A binder for this tail assembly chaperone protein faces a mixed chemical problem: it must cover greasy side chains on helices and a strand while accommodating the charged and polar groups around them. Here the binder is a nanobody.

Target sequence: MREAKTITLQDGERKFTFSIKPMSALKAERWLIRAAFALGGGLSSLTKDADATEIVKALSSVDYDKVAPLWDELLSCCEIVQGGATIPVDADTLDGKIDYPTTVFLLKAAAVQANFGFFGKGGFSHFLSTMRGVLTS

Starting nanobody: QVQLVESGGGLVQAGGSLRLSCGASGTVSSIYYMGWYRQASGKQRELVASIFLGTLINYADSVKGRFTISRDNAKNTVYLQMNSLKPEDTAVYYCKASLVRGGGFYDYWGQGTQVTVSS

Every structure and outcome below comes from computation, not from a laboratory measurement. Numbering runs sequentially along each chain, without an antibody scheme. Substitutions are always in the binder, and each trial modifies the parent sequence, meaning the best design so far.

## Trial 1

Q: Binder Tyr32 rests on target Leu106, Leu56 on target Lys5, Ile7, Ala110 and Gln113, and Phe105 on target Thr102, Phe105 and Leu106. Binder Asn58 grazes target Gln113 and Gly117. Do Tyr32→Phe, Leu56→Ile, Asn58→Gln and Phe105→Glu disrupt predicted association?

A: Yes, it is disrupted. No reliable pose emerges. Placing a charge on a hydrophobic patch may be costly, but the four effects cannot be separated.

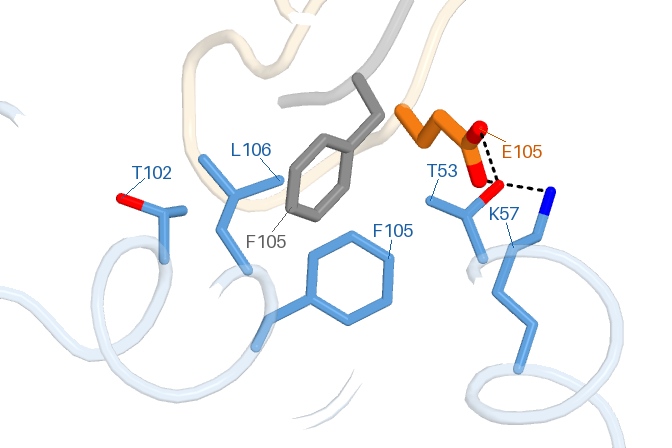
Phe105→Glu beside target Thr102, Phe105 and Leu106, with the old side chain gray, the new one orange and target residues blue. Throughout, dashed lines are the polar contacts of just the one model drawn; a bond that most other predictions lack is treated as absent in the text.

## Trial 2

Q: Binder Phe52 lies against target Thr53, Ala109, Ala110 and Gln113, Gly103 brushes target Thr102, and Asn58 and Phe105 sit as before. Is a variant with Phe52→Ala, Asn58→Ser, Gly103→Gln and Phe105→Leu predicted to be at least as good as the parent sequence?

A: No, it falls short. Its placement is uncertain, perhaps because shrinking two aromatic side chains removes too much nonpolar surface.

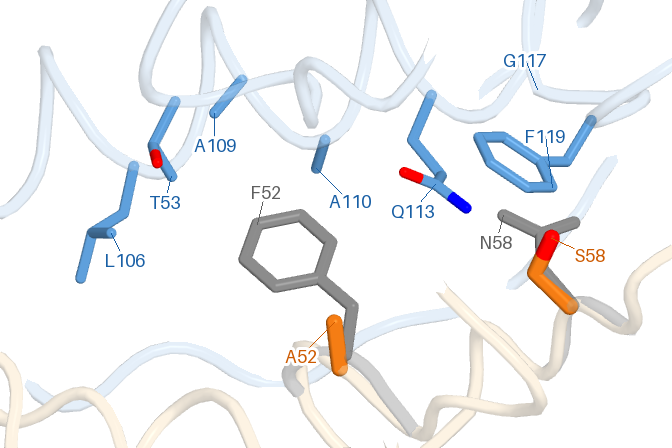
Phe52→Ala and Asn58→Ser, laid onto the earlier pose, near target Ala109, Ala110 and Gln113.

## Trial 3

Q: Binder Tyr32, Phe52 and Leu56 all lean on the target's helical face, while Tyr59 has no lasting contact. Where does Tyr32→Arg, Phe52→Ile, Leu56→Ile and Tyr59→Phe land in the predictions?

A: Below the parent sequence. No pose is dependable. Isoleucine branches close to the backbone and may fit poorly, though the new arginine could equally be responsible.

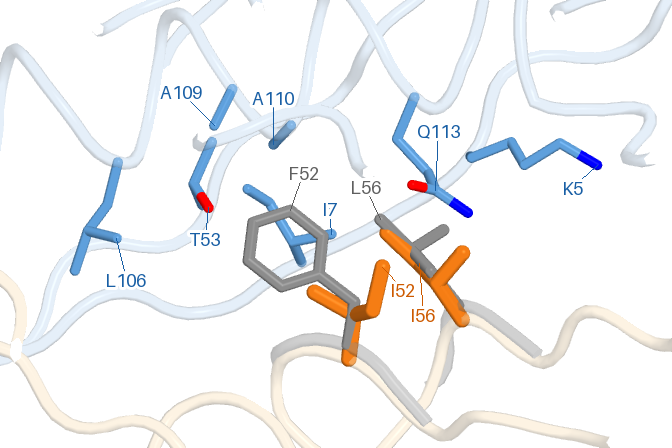
Phe52→Ile and Leu56→Ile, laid onto the earlier pose, near target Ile7, Ala110 and Gln113.

## Trial 4

Q: Binder Asp107, in CDR3, has no steady partner on the target. Does Asp107→Thr disrupt predicted association?

A: No, it promotes association and is carried forward. The threonine makes no stable contact either, but binder Tyr32 gains a hydrogen bond to target Thr53, Tyr33 meets target Asp51, and Tyr37 hydrogen-bonds to the target's Asp49 backbone. Removing a negative charge may ease the approach to this acidic loop.

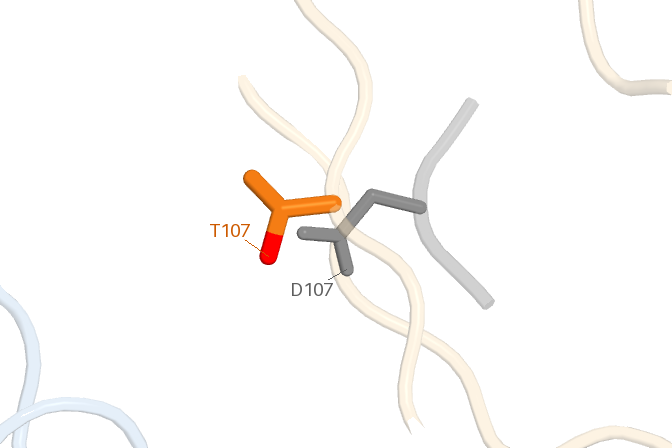
Asp107→Thr, with no target residue close enough to draw.

## Trial 5

Q: Binder Gly104 also lacks a steady contact. Does Gly104→Tyr clear the bar set by the parent sequence?

A: Yes, it is predicted to roughly match it, and the parent sequence stays. The ring finds no partner. Binder Leu53 gains target Ala110 while the three contacts gained in trial 4 vanish, so those contacts alone probably do not explain that improvement.

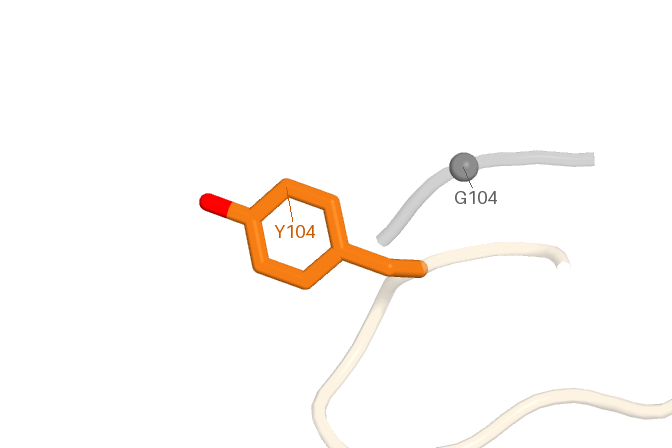
Gly104→Tyr, with no target residue near enough to show.

## Trial 6

Q: Binder Phe52 covers target Thr53, Ala109, Ala110 and Gln113. Where does Phe52→Leu land relative to the parent sequence?

A: On par in the prediction, so it is not adopted. Leucine retains only target Gln113. The contacts do not explain this tolerance, but a ring appears dispensable here.

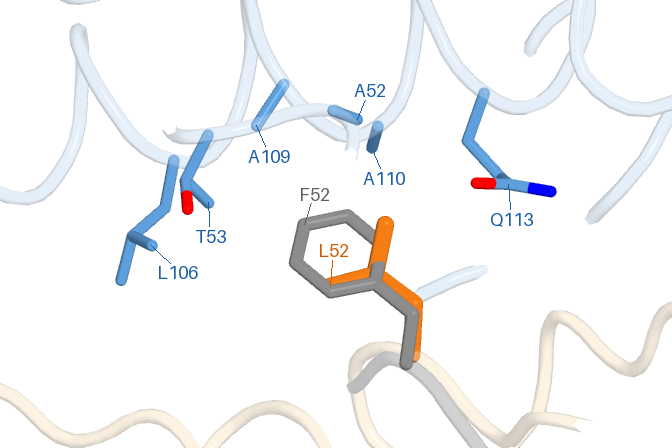
Phe52→Leu among target Thr53, Ala109, Ala110 and Gln113.

## Trial 7

Q: Binder Tyr33 touches target Asp51, and Lys96 forms salt bridges with target Asp51 and Glu54 and a hydrogen bond to the Asp49 backbone. Binder Phe52 and Leu56 flank target Ala110. Do Tyr33→Asp, Phe52→Val, Leu56→Ile and Lys96→Arg disrupt predicted association?

A: Yes, severely. The variant has no credible pose. An aspartate facing target Asp51 could be repelled, although the other substitutions may contribute.

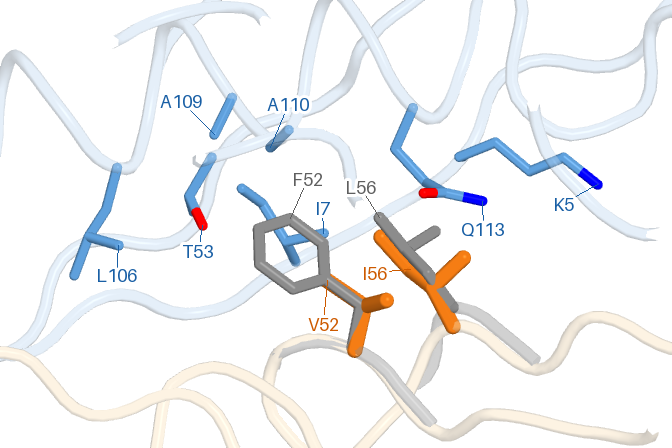
Phe52→Val and Leu56→Ile, laid onto the earlier pose, near target Ile7, Ala110 and Gln113.

## Trial 8

Q: Binder Ser50 has no persistent contact, and Val100 now only skims target Leu106. Is Ser50→Asn with Val100→Gln predicted to hold its own against the parent sequence?

A: Yes, it surpasses it, and both are carried forward. Binder Asn50 and the Leu56 backbone hydrogen-bond to target Gln113, while Gln100 just reaches target Thr102. Hydrogen bonds to target Thr53 and Gly117 are lost. The longer amide at 50 plausibly helps by reaching Gln113, but this pair cannot establish that.

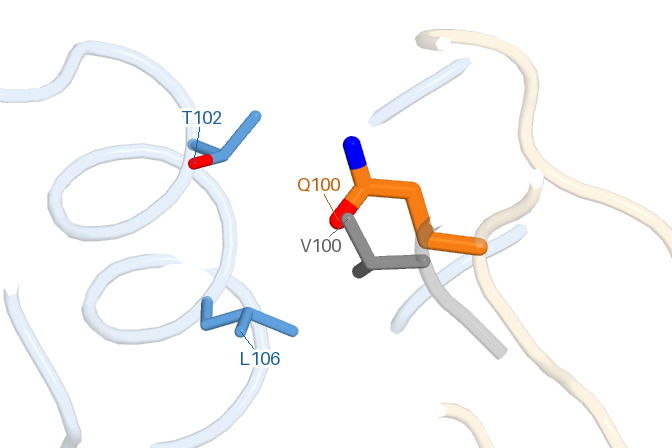
Val100→Gln near target Thr102 and Leu106.

## Trial 9

Q: Binder Tyr33 rests on target Asp51, Ser98 hydrogen-bonds to it, Gln100 grazes target Thr102, and Tyr106 has no regular partner. Where does Tyr33→Phe, Ser98→Asp, Gln100→Ile and Tyr106→Pro land in the predictions?

A: Above the parent sequence, which it replaces. The pose shifts. Binder Phe33 contacts target Asp51 and Thr53, Ile100 covers target Thr102 and Leu106, and Pro106 brushes target Lys57. Binder Asp98 forms a salt bridge with that lysine, though it sits near the like-charged target Asp51. Added nonpolar contact and the new ion pair may outweigh the repulsion, but no single substitution can be credited.

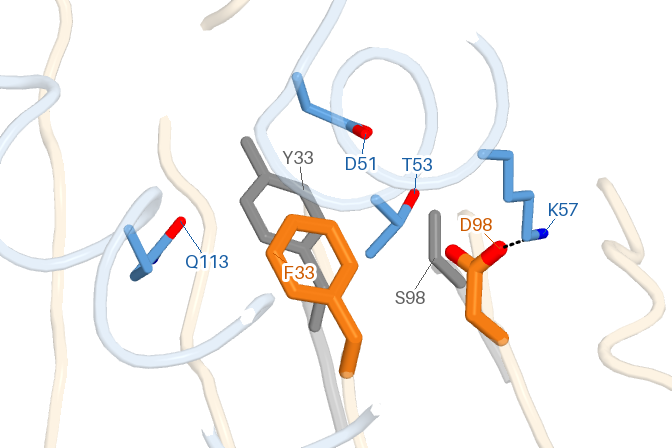
Ser98→Asp and Tyr33→Phe near target Asp51, Thr53 and Lys57.

## Trial 10

Q: Binder Tyr32 now touches target Thr53, Phe105 and Leu106, and binder Phe105 touches target Thr102 and Phe105. Binder Asn50 hydrogen-bonds to target Gln113, while Leu56 nestles among target Lys5, Ile7, Ala110 and Gln113. Do Tyr32→Leu, Asn50→Ser, Leu56→Asp and Phe105→Leu disrupt predicted association?

A: Yes, greatly. In a shifted pose, binder Leu32 keeps only target Thr53, Ser50 loses the hydrogen bond, and Leu105 trades packing on target Thr102 for Lys57. Binder Asp56 pairs with target Lys5 but gives up leucine's packing. The new salt bridge apparently cannot offset these combined losses.

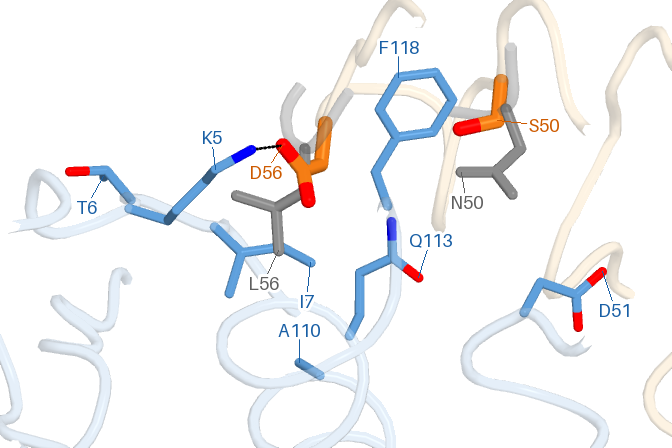
Leu56→Asp and Asn50→Ser near target Lys5, Ile7 and Gln113.

## Trial 11

Q: Binder Asn50 hydrogen-bonds to target Gln113. Does Asn50→Ser alone meet the standard of the parent sequence?

A: No, it is predicted to fall far short. No convincing pose remains. Serine is probably too short to make that bond, which supports a role for position 50 in trials 8 and 10.

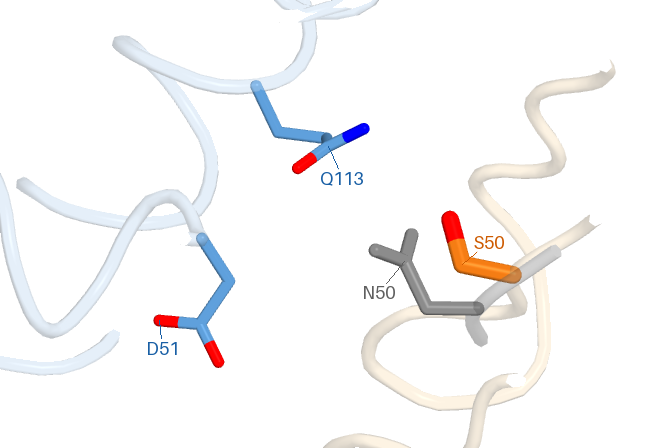
Asn50→Ser near target Asp51 and Gln113.

## Trial 12

Q: Binder Tyr32 and Phe33 span target Asp51, Thr53, Phe105 and Leu106. Binder Thr55 skims target Thr6 and Ile7, and Ile57 skims target Gln113. Where does Tyr32→Ser, Phe33→Ile, Thr55→Arg and Ile57→Val land in the predictions?

A: Far below the parent sequence. The complex cannot be placed reliably. Losing both neighbouring CDR1 rings is a plausible cause, though it is not isolated.

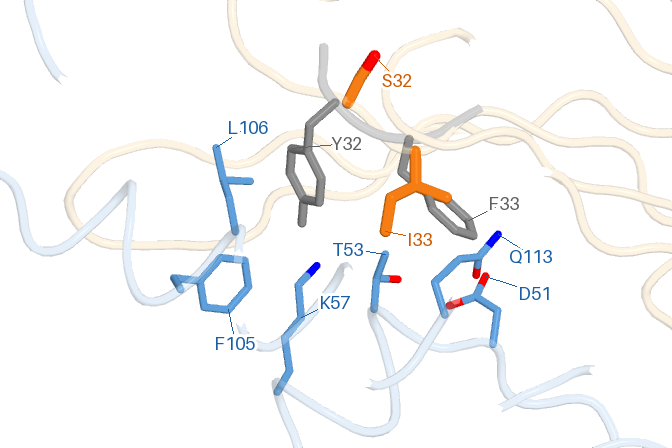
Tyr32→Ser and Phe33→Ile, laid onto the earlier pose, near target Asp51, Thr53, Phe105 and Leu106.

## Trial 13

Q: Binder Phe33 contacts target Asp51 and Thr53, as does Lys96, through a salt bridge and a hydrogen bond. Binder Leu53 and Leu56 both rest on target Ile7. Do Phe33→Lys, Leu53→Phe, Leu56→Glu and Lys96→Arg disrupt predicted association?

A: Yes, by a wide margin. There is no trustworthy pose. Partly burying a carboxylate at 56 may be unfavorable, as in trial 10, but both trials include other changes.

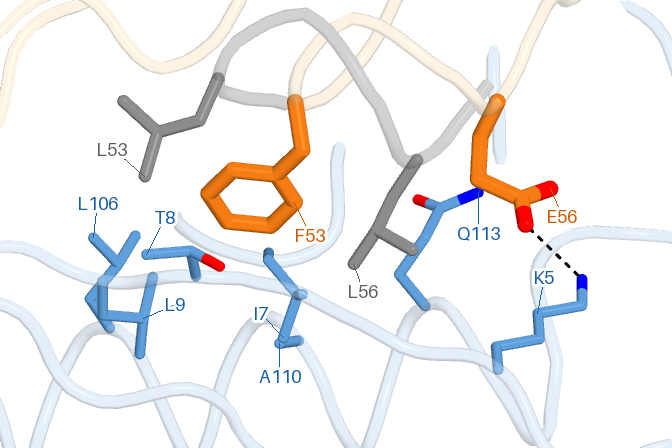
Leu56→Glu and Leu53→Phe near target Lys5, Ile7 and Ala110.

## Trial 14

Q: Binder Arg101 makes no sustained contact. Is Arg101→Asp predicted to be at least as good as the parent sequence?

A: Yes, it about matches it, and the parent sequence is retained. The aspartate is also unengaged, and binder Asn58 loses contact with target Phe116. Tolerance of a charge reversal suggests that this position faces solvent.

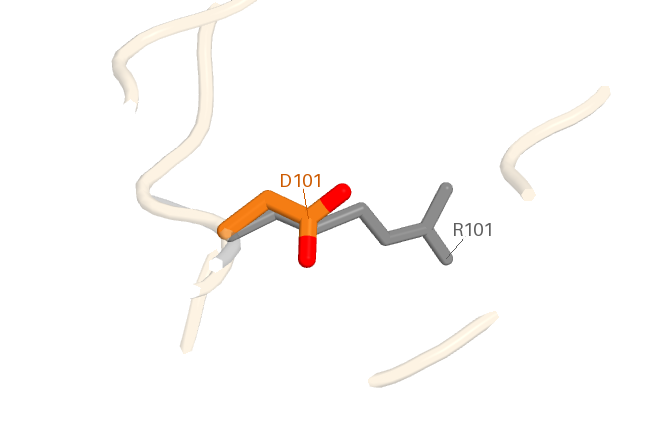
Arg101→Asp, with no target residue within drawing range.

## Trial 15

Q: Binder Phe33 lies on target Asp51 and Thr53. Binder Phe105 lies on target Thr102 and Phe105, and its backbone hydrogen-bonds to target Lys57. Where does Phe33→His with Phe105→Glu land in the predictions?

A: Below the parent sequence. Histidine keeps both partners, whereas glutamate loses target Thr102 and keeps the rest. Binder Phe52 also loses target Ile7 and Leu106. More polar side chains probably suit these surfaces less well, though either substitution could be responsible.

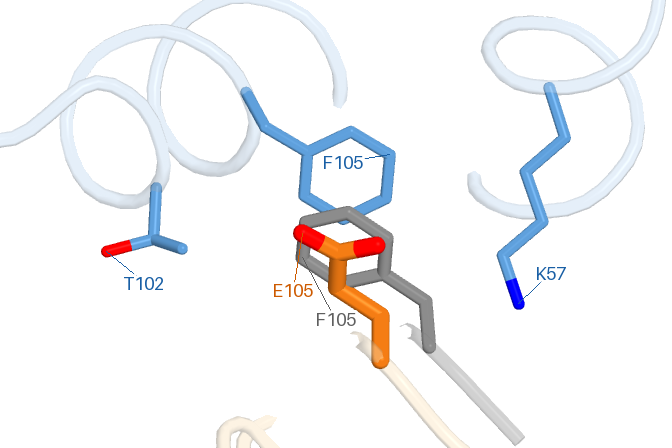
Phe105→Glu beside target Lys57, Thr102 and Phe105.

## Trial 16

Q: Binder Tyr32 bridges target Thr53, Phe105 and Leu106. Does Tyr32→Gly disrupt predicted association?

A: Yes, it does. Glycine holds no contact, the pose shifts, and binder Phe33 and Phe52 lose target Thr53 and Ile7 respectively. The tyrosine seems both to cover the hydrophobic patch and to help position its neighbours.

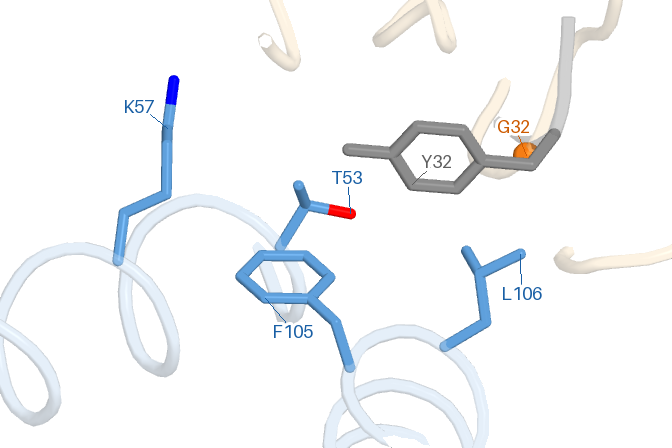
Tyr32→Gly near target Thr53, Phe105 and Leu106.

## What this target wants

The best design comes from trial 9 and carries Tyr33→Phe, Ser50→Asn, Ser98→Asp, Val100→Ile, Tyr106→Pro and Asp107→Thr. It is predicted to be far better than the start, with a confidently modelled interface.

Final nanobody: QVQLVESGGGLVQAGGSLRLSCGASGTVSSIYFMGWYRQASGKQRELVANIFLGTLINYADSVKGRFTISRDNAKNTVYLQMNSLKPEDTAVYYCKADLIRGGGFPTYWGQGTQVTVSS

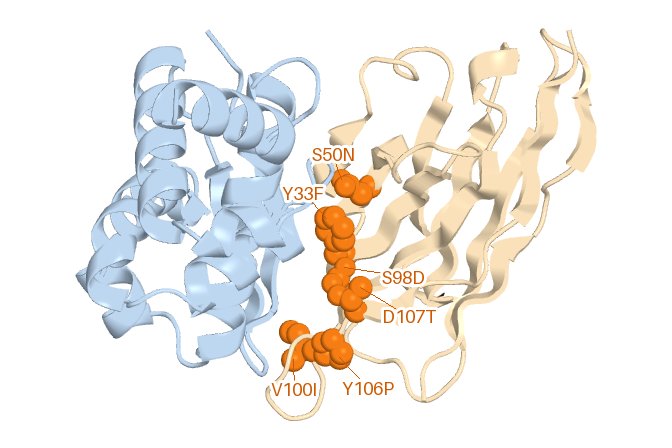
The final complex, with the target pale blue, the binder pale orange and side chains that differ from the start as orange spheres.

The predictions favor large hydrophobic side chains over target Thr102, Phe105 and Leu106, supplied by binder Tyr32, Ile100 and Phe105. Binder Leu56 and Phe52 cover target Ile7 and Ala110, and leucine at 52 was tolerated in an earlier parent sequence. Target Gln113 calls for hydrogen-bond partners, notably binder Asn50, joined by Asn58 and the Leu56 backbone. Single substitutions give the firmest support to Asn50 and Tyr32.

At the charged edge, the favored design sets binder Phe33, Tyr37 and Lys96 against target Asp51, and binder Asp98 and Thr107 against target Lys57. Binder positions 101 and 104 appear permissive.

The predictions argue against serine at binder position 50, glycine at 32 and aspartate at 107. Less certainly, since they appear only in combinations, they also disfavor acidic side chains at 56 or 105, charges at 33 and isoleucine at 56.